Researcher: The target is glutathione-dependent formaldehyde-activating enzyme: MSQEEEKERTSALADLSSSTTGSGRHWKGSCLCGKIRYRVKSLASTKMAHCHCTDCRKFHGSAFSTFGETTTLEWIDRDEARKHLQTYVATNGSKRQFCRNCGSSLTFASSNADPGYIEFALATLDEASDGSTVVEPDAHVFVDSKVPWLNIDNDGLPKHARGRA

The starting minibinder is: SQEEEFKEFLKKKGKEMGLGEEEIDEKLEKLLEKVFAGEMSEETVEEAIKLVKKYELSPDNEIVKMFLNNVMIWVNQMLTEEEFEKILKKQ

Modelled complex:
Amino acid sequence: MSQEEEKERTSALADLSSSTTGSGRHWKGSCLCGKIRYRVKSLASTKMAHCHCTDCRKFHGSAFSTFGETTTLEWIDRDEARKHLQTYVATNGSKRQFCRNCGSSLTFASSNADPGYIEFALATLDEASDGSTVVEPDAHVFVDSKVPWLNIDNDGLPKHARGRA
Amino acid sequence: SQEEEFKEFLKKKGKEMGLGEEEIDEKLEKLLEKVFAGEMSEETVEEAIKLVKKYELSPDNEIVKMFLNNVMIWVNQMLTEEEFEKILKKQ
């Protein structure tokens, strides 16, 4: 087998397996009942937003949901995740994972996201590895679908009618 | 559905490559069902790697990205880097 053939054979998935970000720092979170626990090793403020779309409101039972985006979300106890994690698959192929024991909504994967990218519910964070719990989402998205009884005008954040431009 | 779009893409790609089969066999259908449902395992990851190789799938193609996203989300959630690298080396 030529080196070019071997390289081509594995390149798509191998290319996606590269490099960790941010050594040492991580964030931990969990579902309400604690059976599902996760760790995230990369989280950028520019990837955190309050989403007001109808699907988020209905899936979370709330006026909006706040997400962080990462490629480094892993389950701390894989056996508990296998037992209790459940996926809802929407007709457009987007996926939402939640705890089937307590109902906590944990993740969202867009049907057209880049490989390995997933969003997770920031409100389920417990702490960062440095003891901080502070995260600062930097935008509201899909405000065309915002409930009329919640006022977000004065928080100083950009408000996008739909996704970020 | 994403699964159906990907099946049609594979049928077209296989024809262009001269692989000769218009139909997706039962084993491949089960693999795709598991991947697009998010019900994966190490065996599913191994079979996905074989599929990428067999059809010479490009990560730049939007339909291929759909498939790869489902695989890589599970890999990131359930495998360490070392475990995934070991699987890649076997293929």

Modeller: All structures and binding outcomes here are predicted, not measured.

Researcher: The first candidate has Phe36Met and Lys65Phe. Binder Phe36's backbone hydrogen-bonds to target Lys95, and Lys65 rests against target Pro115. Does it gain or lose affinity?

Modeller: It loses a great deal of predicted affinity, and no reliable bound arrangement emerges. A rigid aromatic may fit poorly where flexible lysine sat, but either edit could be responsible.

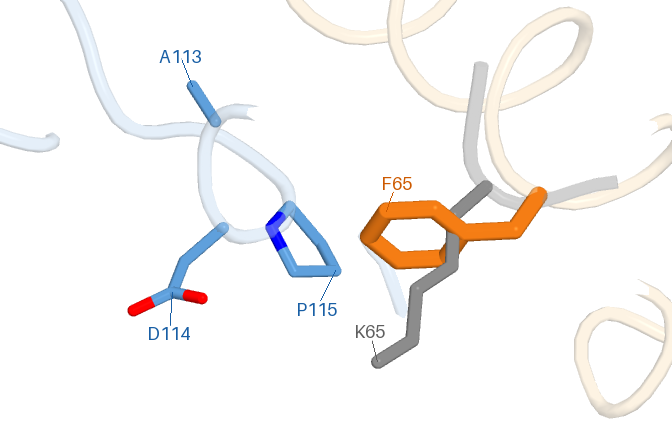
Lys65Phe is shown with the old side chain gray, the new one orange, and target Ala113, Asp114 and Pro115 blue. These views use one predicted model apiece and draw its polar contacts as dashes; the text goes by what most predictions agree on, which may be fewer bonds.

Researcher: Take Gln2Tyr, Lys65Asp, Asn69Tyr and Ile73Leu. Binder Gln2 and Asn69 hydrogen-bond to the target backbone at Ser111 and Gly116 respectively. Lys65 touches target Pro115, and Ile73 target Gly116 and Ile118. Is this a better binder?

Modeller: No, it is predicted to be far poorer, with no dependable placement. Tyrosine at 69 may be too bulky to replace asparagine against the target loop.

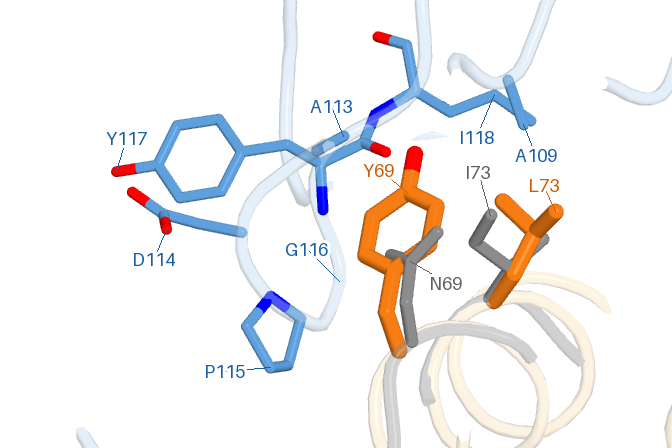
Asn69Tyr and Ile73Leu are overlaid on the earlier pose beside target Pro115, Gly116 and Ile118.

Researcher: Is binding preserved, improved or reduced following Gln2Glu and Glu56Asp? Binder Gln2 meets target Gly93 and Ser111, while loop residue Glu56 has no steady partner.

Modeller: Preserved, in the prediction, so the starting design remains the current lead. Glu2 still touches target Gly93 and trades its hydrogen bond for a salt bridge to target Lys95, perhaps an even exchange. Asp56 reaches target Arg9.

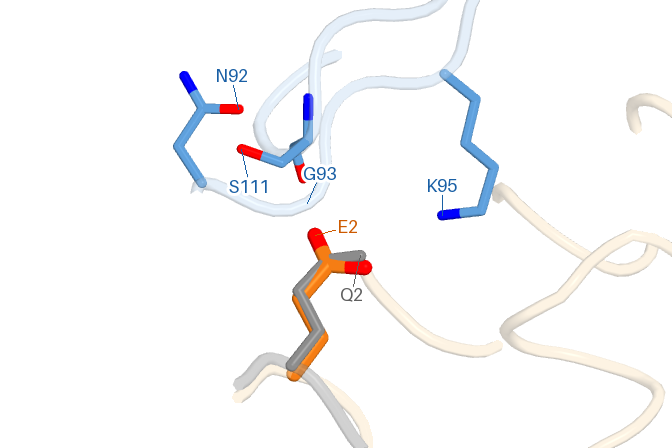
Gln2Glu appears with target Gly93, Lys95 and Ser111.

Researcher: Do Thr80Ala and Phe84Leu tighten or loosen the complex? Binder Thr80 grazes target Arg78, and Phe84, on helix 5, lies against target Leu13 and Ser17.

Modeller: They loosen the modelled complex. Ala80 still grazes target Arg78, but Leu84 only brushes target Leu16 and Ser17, and binder Leu68 loses target Leu13. Leucine probably covers this target helix less fully than the ring.

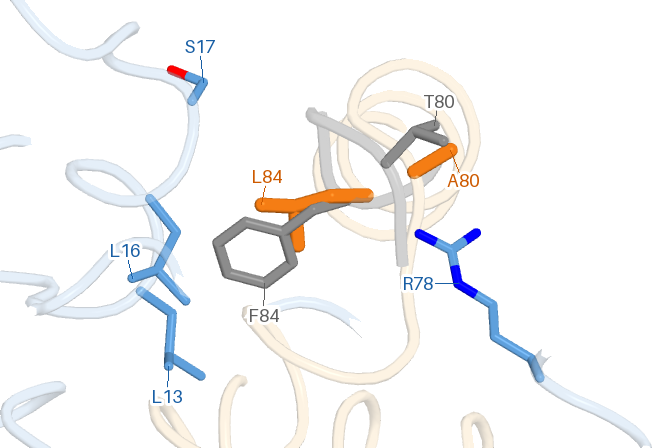
Phe84Leu and Thr80Ala appear with target Leu13, Leu16, Ser17 and Arg78.

Researcher: Assess whether Glu56Gly, Met72Leu, Ile73Val and Met78Asn damage binding. Binder Glu56 lacks steady contacts. On helix 4, Met72 touches target Leu13 and Leu16, Ile73 target Gly116 and Ile118, and Met78 target Trp75, Arg78 and Arg82.

Modeller: They don't; predicted binding improves, and this becomes the current lead. Leu72 adds target Pro115, Val73 keeps isoleucine's partners, and Asn78 gives up target Trp75 but hydrogen-bonds to target Arg82. Binder Asn69 gains a bond to target Tyr117's backbone, while binder Gln77 loses one of its bonds to Trp75. Compact side chains may seat the helix better, though no edit is isolated.

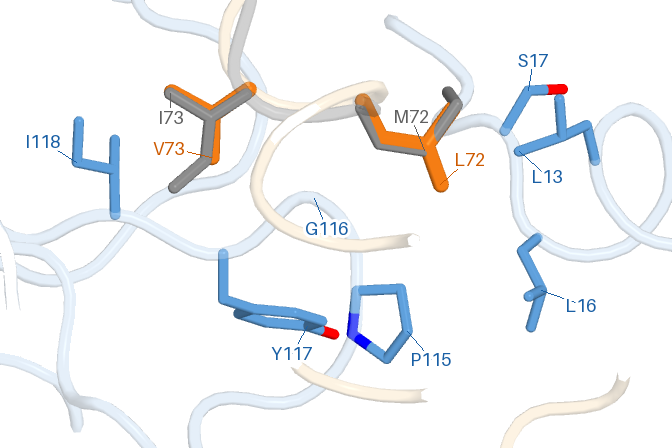
Met72Leu and Ile73Val appear with target Leu13, Leu16, Pro115 and Ile118.

Researcher: Binder Lys65 and Glu83 now form salt bridges with target Asp114 and Arg78 respectively. Does a candidate with Lys65Thr and Glu83Asp gain or lose affinity?

Modeller: Predicted affinity drops sharply, leaving no trustworthy complex. Threonine has no charge and aspartate has less reach, so both bridges may suffer.

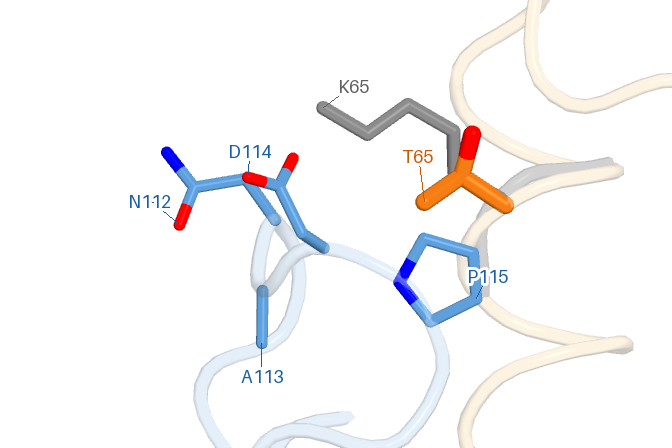
Lys65Thr is overlaid on the earlier pose near target Asp114 and Pro115.

Researcher: Consider Phe36Gln, Ala37Leu, Asn78Asp and Leu79Pro. Binder Phe36's backbone bonds to target Lys95, which Ala37 grazes. Asn78 bonds to target Arg78 and Arg82, and Leu79 brushes that Arg78. Is this better than the current lead?

Modeller: No, it is a much poorer binder in the model, with uncertain placement. Proline lacks a backbone amide hydrogen and might distort the turn after helix 4, but it is only one suspect.

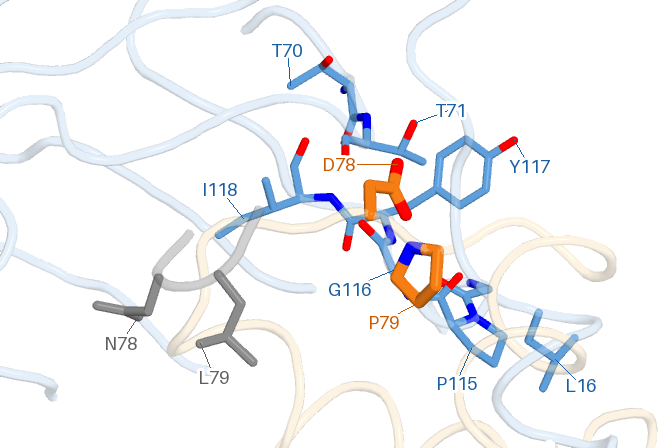
Asn78Asp and Leu79Pro are overlaid on the earlier pose with target Thr71, Pro115 and Gly116.

Researcher: What about Asn69Leu, Asn76Arg, Leu79Tyr and Thr80Asp? Binder Asn69 bonds to the target backbone at Gly116 and Tyr117, and Asn76 at Thr71 and Gly116. The other two graze target Arg78. Is binding preserved, improved or reduced?

Modeller: Greatly reduced, by prediction, with no convincing docking. Leucine's side chain cannot hydrogen-bond and arginine is much longer than asparagine, so those backbone bonds are plausibly lost.

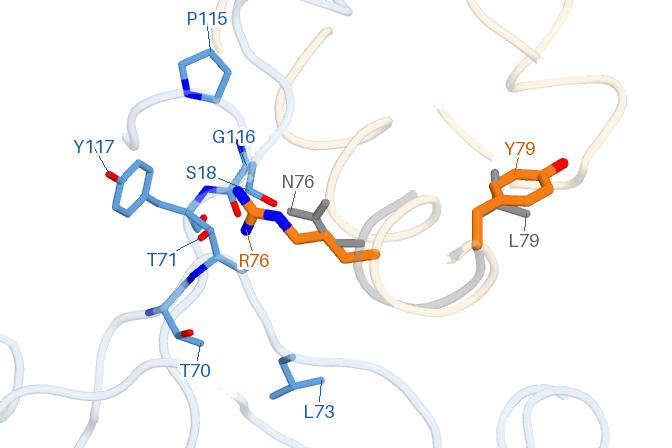
Asn76Arg and Leu79Tyr are overlaid on the earlier pose near target Thr71 and Gly116.

Researcher: Do Phe36Tyr, Lys65Gln, Met66Ile and Asn76Leu tighten or loosen the complex? The old residues' target partners are, in order, Lys95; Asp114; Gly93 and Ser111; and Thr71 and Gly116.

Modeller: They loosen the computed complex greatly, and its geometry is unresolved. Removing both the charge at binder position 65 and the amide at 76 may explain it.

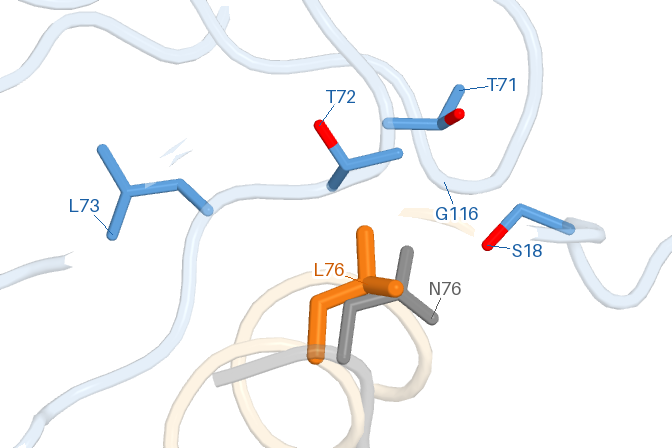
Asn76Leu is overlaid on the earlier pose beside target Thr71, Leu73 and Gly116.

Researcher: Assess whether Gln2Glu, Pro59Lys, Leu68Tyr and Glu81Pro damage binding. Binder Gln2 bonds to target Thr91's backbone, and Leu68 sits against target Leu13 and Pro115. Pro59 grazes target Leu16 and Pro115, and Glu81 target Ser19.

Modeller: They do; predicted binding suffers badly. Glu2 bridges to target Lys95, Lys59 meets target Asp15, and Pro81 has no steady partner. Tyr68 bonds to target Ala12's backbone, but both it and binder Leu72 lose target Leu13. New polar contacts apparently cannot repay the lost hydrophobic packing.

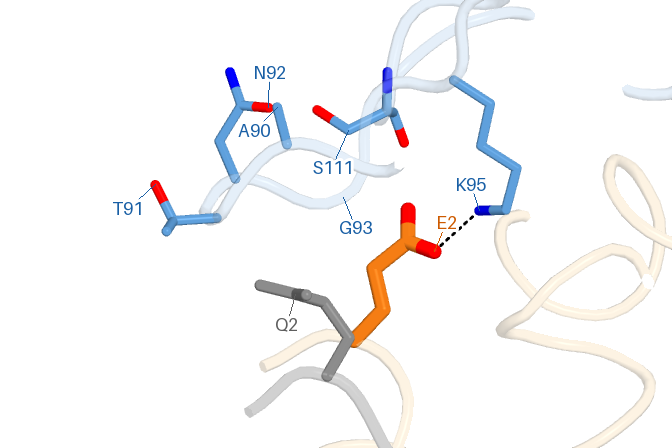
Gln2Glu appears with target Thr91, Gly93 and Lys95.

Researcher: Do Gly56Leu, Leu57Ile, Leu68Tyr and Glu81Asp make it bind better? Binder Leu68 contacts target Leu13 and Pro115, while the others graze target Arg9, Ala12 and Ser19 respectively.

Modeller: No, it is expected to bind far worse. Leu56 engages target Met1 and Arg9, but Tyr68 exchanges target Leu13 for Leu16, and binder Ile49 also loses Leu13. Both Tyr68 candidates shed contacts there, suggesting that the larger, polar ring fits badly.

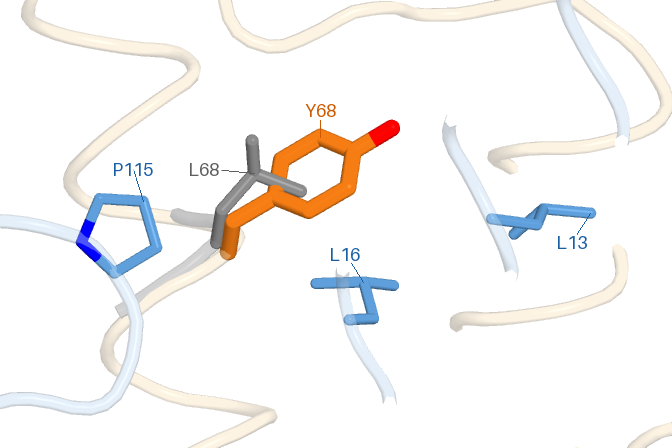
Leu68Tyr appears with target Leu13, Leu16 and Pro115.

Researcher: Is affinity gained or lost with Gln2Tyr, Lys65Pro, Met66Gln and Asn70Ile? Binder Gln2 and Met66 both touch target Gly93, Lys65 pairs with target Asp114, and Asn70 hydrogen-bonds to target Lys95.

Modeller: Much predicted affinity is lost, and the binder finds no clear position. Proline removes the charge at 65 and may also disturb helix 4.

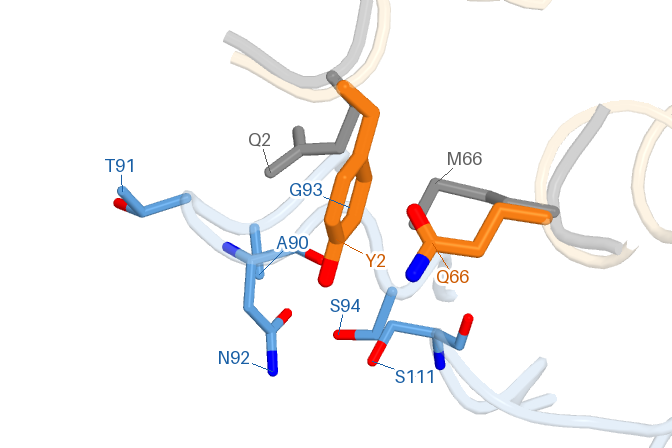
Gln2Tyr and Met66Gln are overlaid on the earlier pose near target Thr91, Gly93 and Ser111.

Researcher: Take Met66Ser, Leu72Phe, Gln77Leu and Leu88Lys. Binder Met66 touches target Ser111, Leu72 target Leu13, Leu16 and Pro115, and Leu88 target Ala14. Gln77 hydrogen-bonds to target Trp75 and Gln97. Is this the better binder?

Modeller: No, it is modelled as far poorer, without a credible interface. Phenylalanine may crowd the hydrophobic patch, and leucine cannot make the side-chain bond to target Gln97.

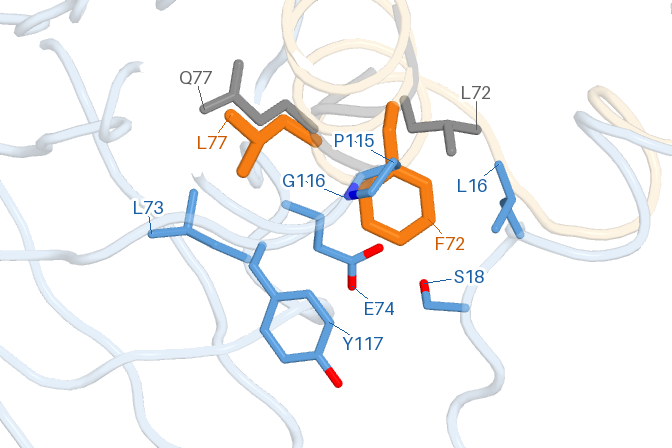
Gln77Leu and Leu72Phe are overlaid on the earlier pose with target Leu16, Leu73 and Pro115.

Researcher: Is binding preserved, improved or reduced following Ala37Lys and Val73Asn? Binder Ala37 brushes target Thr87, Val89 and Lys95, and Val73 nestles against target Gly116 and Ile118.

Modeller: Predicted binding is severely reduced, and the new contacts are uncertain. Burying an amide against target Ile118 may be costly, and lysine could repel target Lys95.

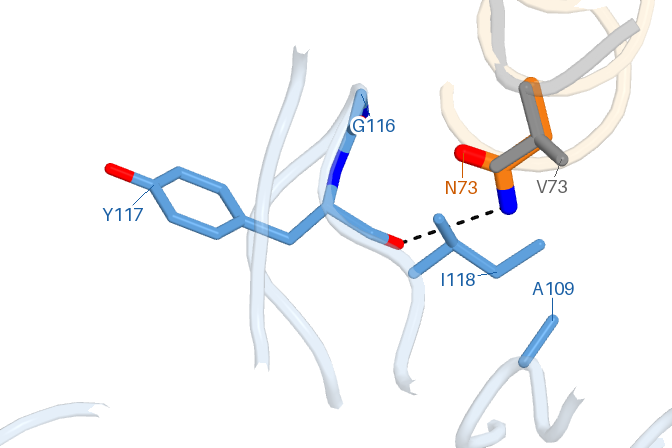
Val73Asn appears with target Ala109, Gly116 and Ile118.

Researcher: Ser41Asp and Ser58Glu change binder loop residues with no steady target contact. Do they tighten or loosen the complex?

Modeller: They tighten the modelled complex, and both join the current lead. Asp41 has no steady partner and Glu58 only grazes target Ala12, so the contacts don't explain the gain.

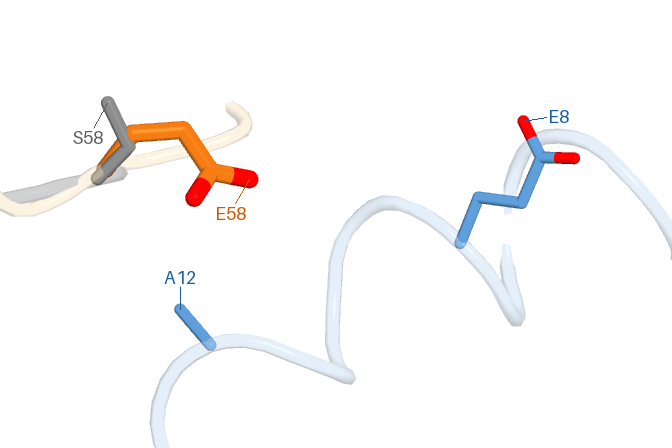
Ser58Glu appears with target Glu8 and Ala12.

Researcher: Do Glu5Lys, Leu19Glu, Ala37Val and Thr80Ser make it bind better? Binder Glu5 and Leu19 lack steady target contacts. Ala37 skims target Thr87, Val89 and Lys95, and Thr80 target Arg78.

Modeller: Yes, predicted binding goes up, and all four are kept. Val37 grazes target Val89, Ser80 still skims target Arg78, and binder Phe36 loses its bond to target Lys95. The contacts offer no clear reason.

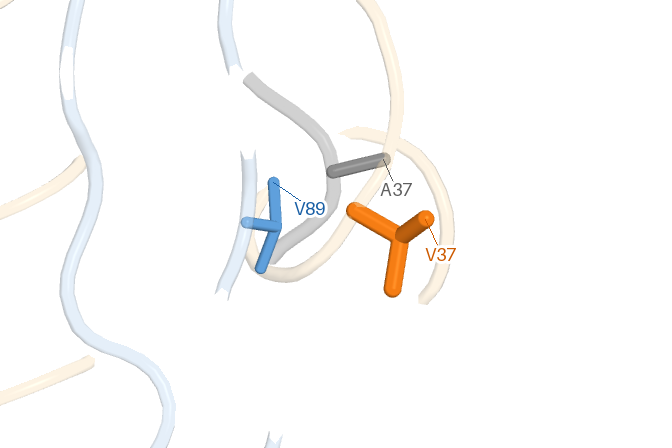
Ala37Val appears beside target Val89.

Researcher: Which design is best overall, and what does this target want?

Modeller: That last candidate, predicted to bind far better than the start: SQEEKFKEFLKKKGKEMGEGEEEIDEKLEKLLEKVFVGEMDEETVEEAIKLVKKYGLEPDNEIVKMFLNNVLVWVNQNLSEEEFEKILKKQ

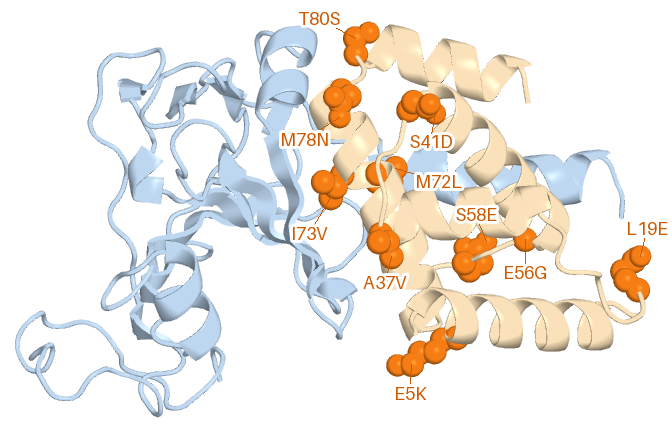
The final complex shows the target pale blue, the binder pale orange, and side chains changed from the start as orange spheres.

Modeller: The predictions favor an interface built around binder helix 4. Aliphatic Leu68 and Leu72 cover target Leu13 and Pro115, and Val73 meets target Ile118. Amides at binder positions 69, 76, 77 and 78 go with a network of hydrogen bonds, many to the target backbone. Binder Lys65 and Glu83 complement the charges of target Asp114 and Arg78, while binder Phe84 and Leu88 cover target Ser17 and Ala14.

Because the edits come in groups, individual roles remain inferences. The predictions favor keeping this core and varying its surroundings, while avoiding aromatics at 68 and 72, a polar residue at 73, a smaller one at 84, replacement of Asn69 or Asn76, and loss of the positive charge at 65.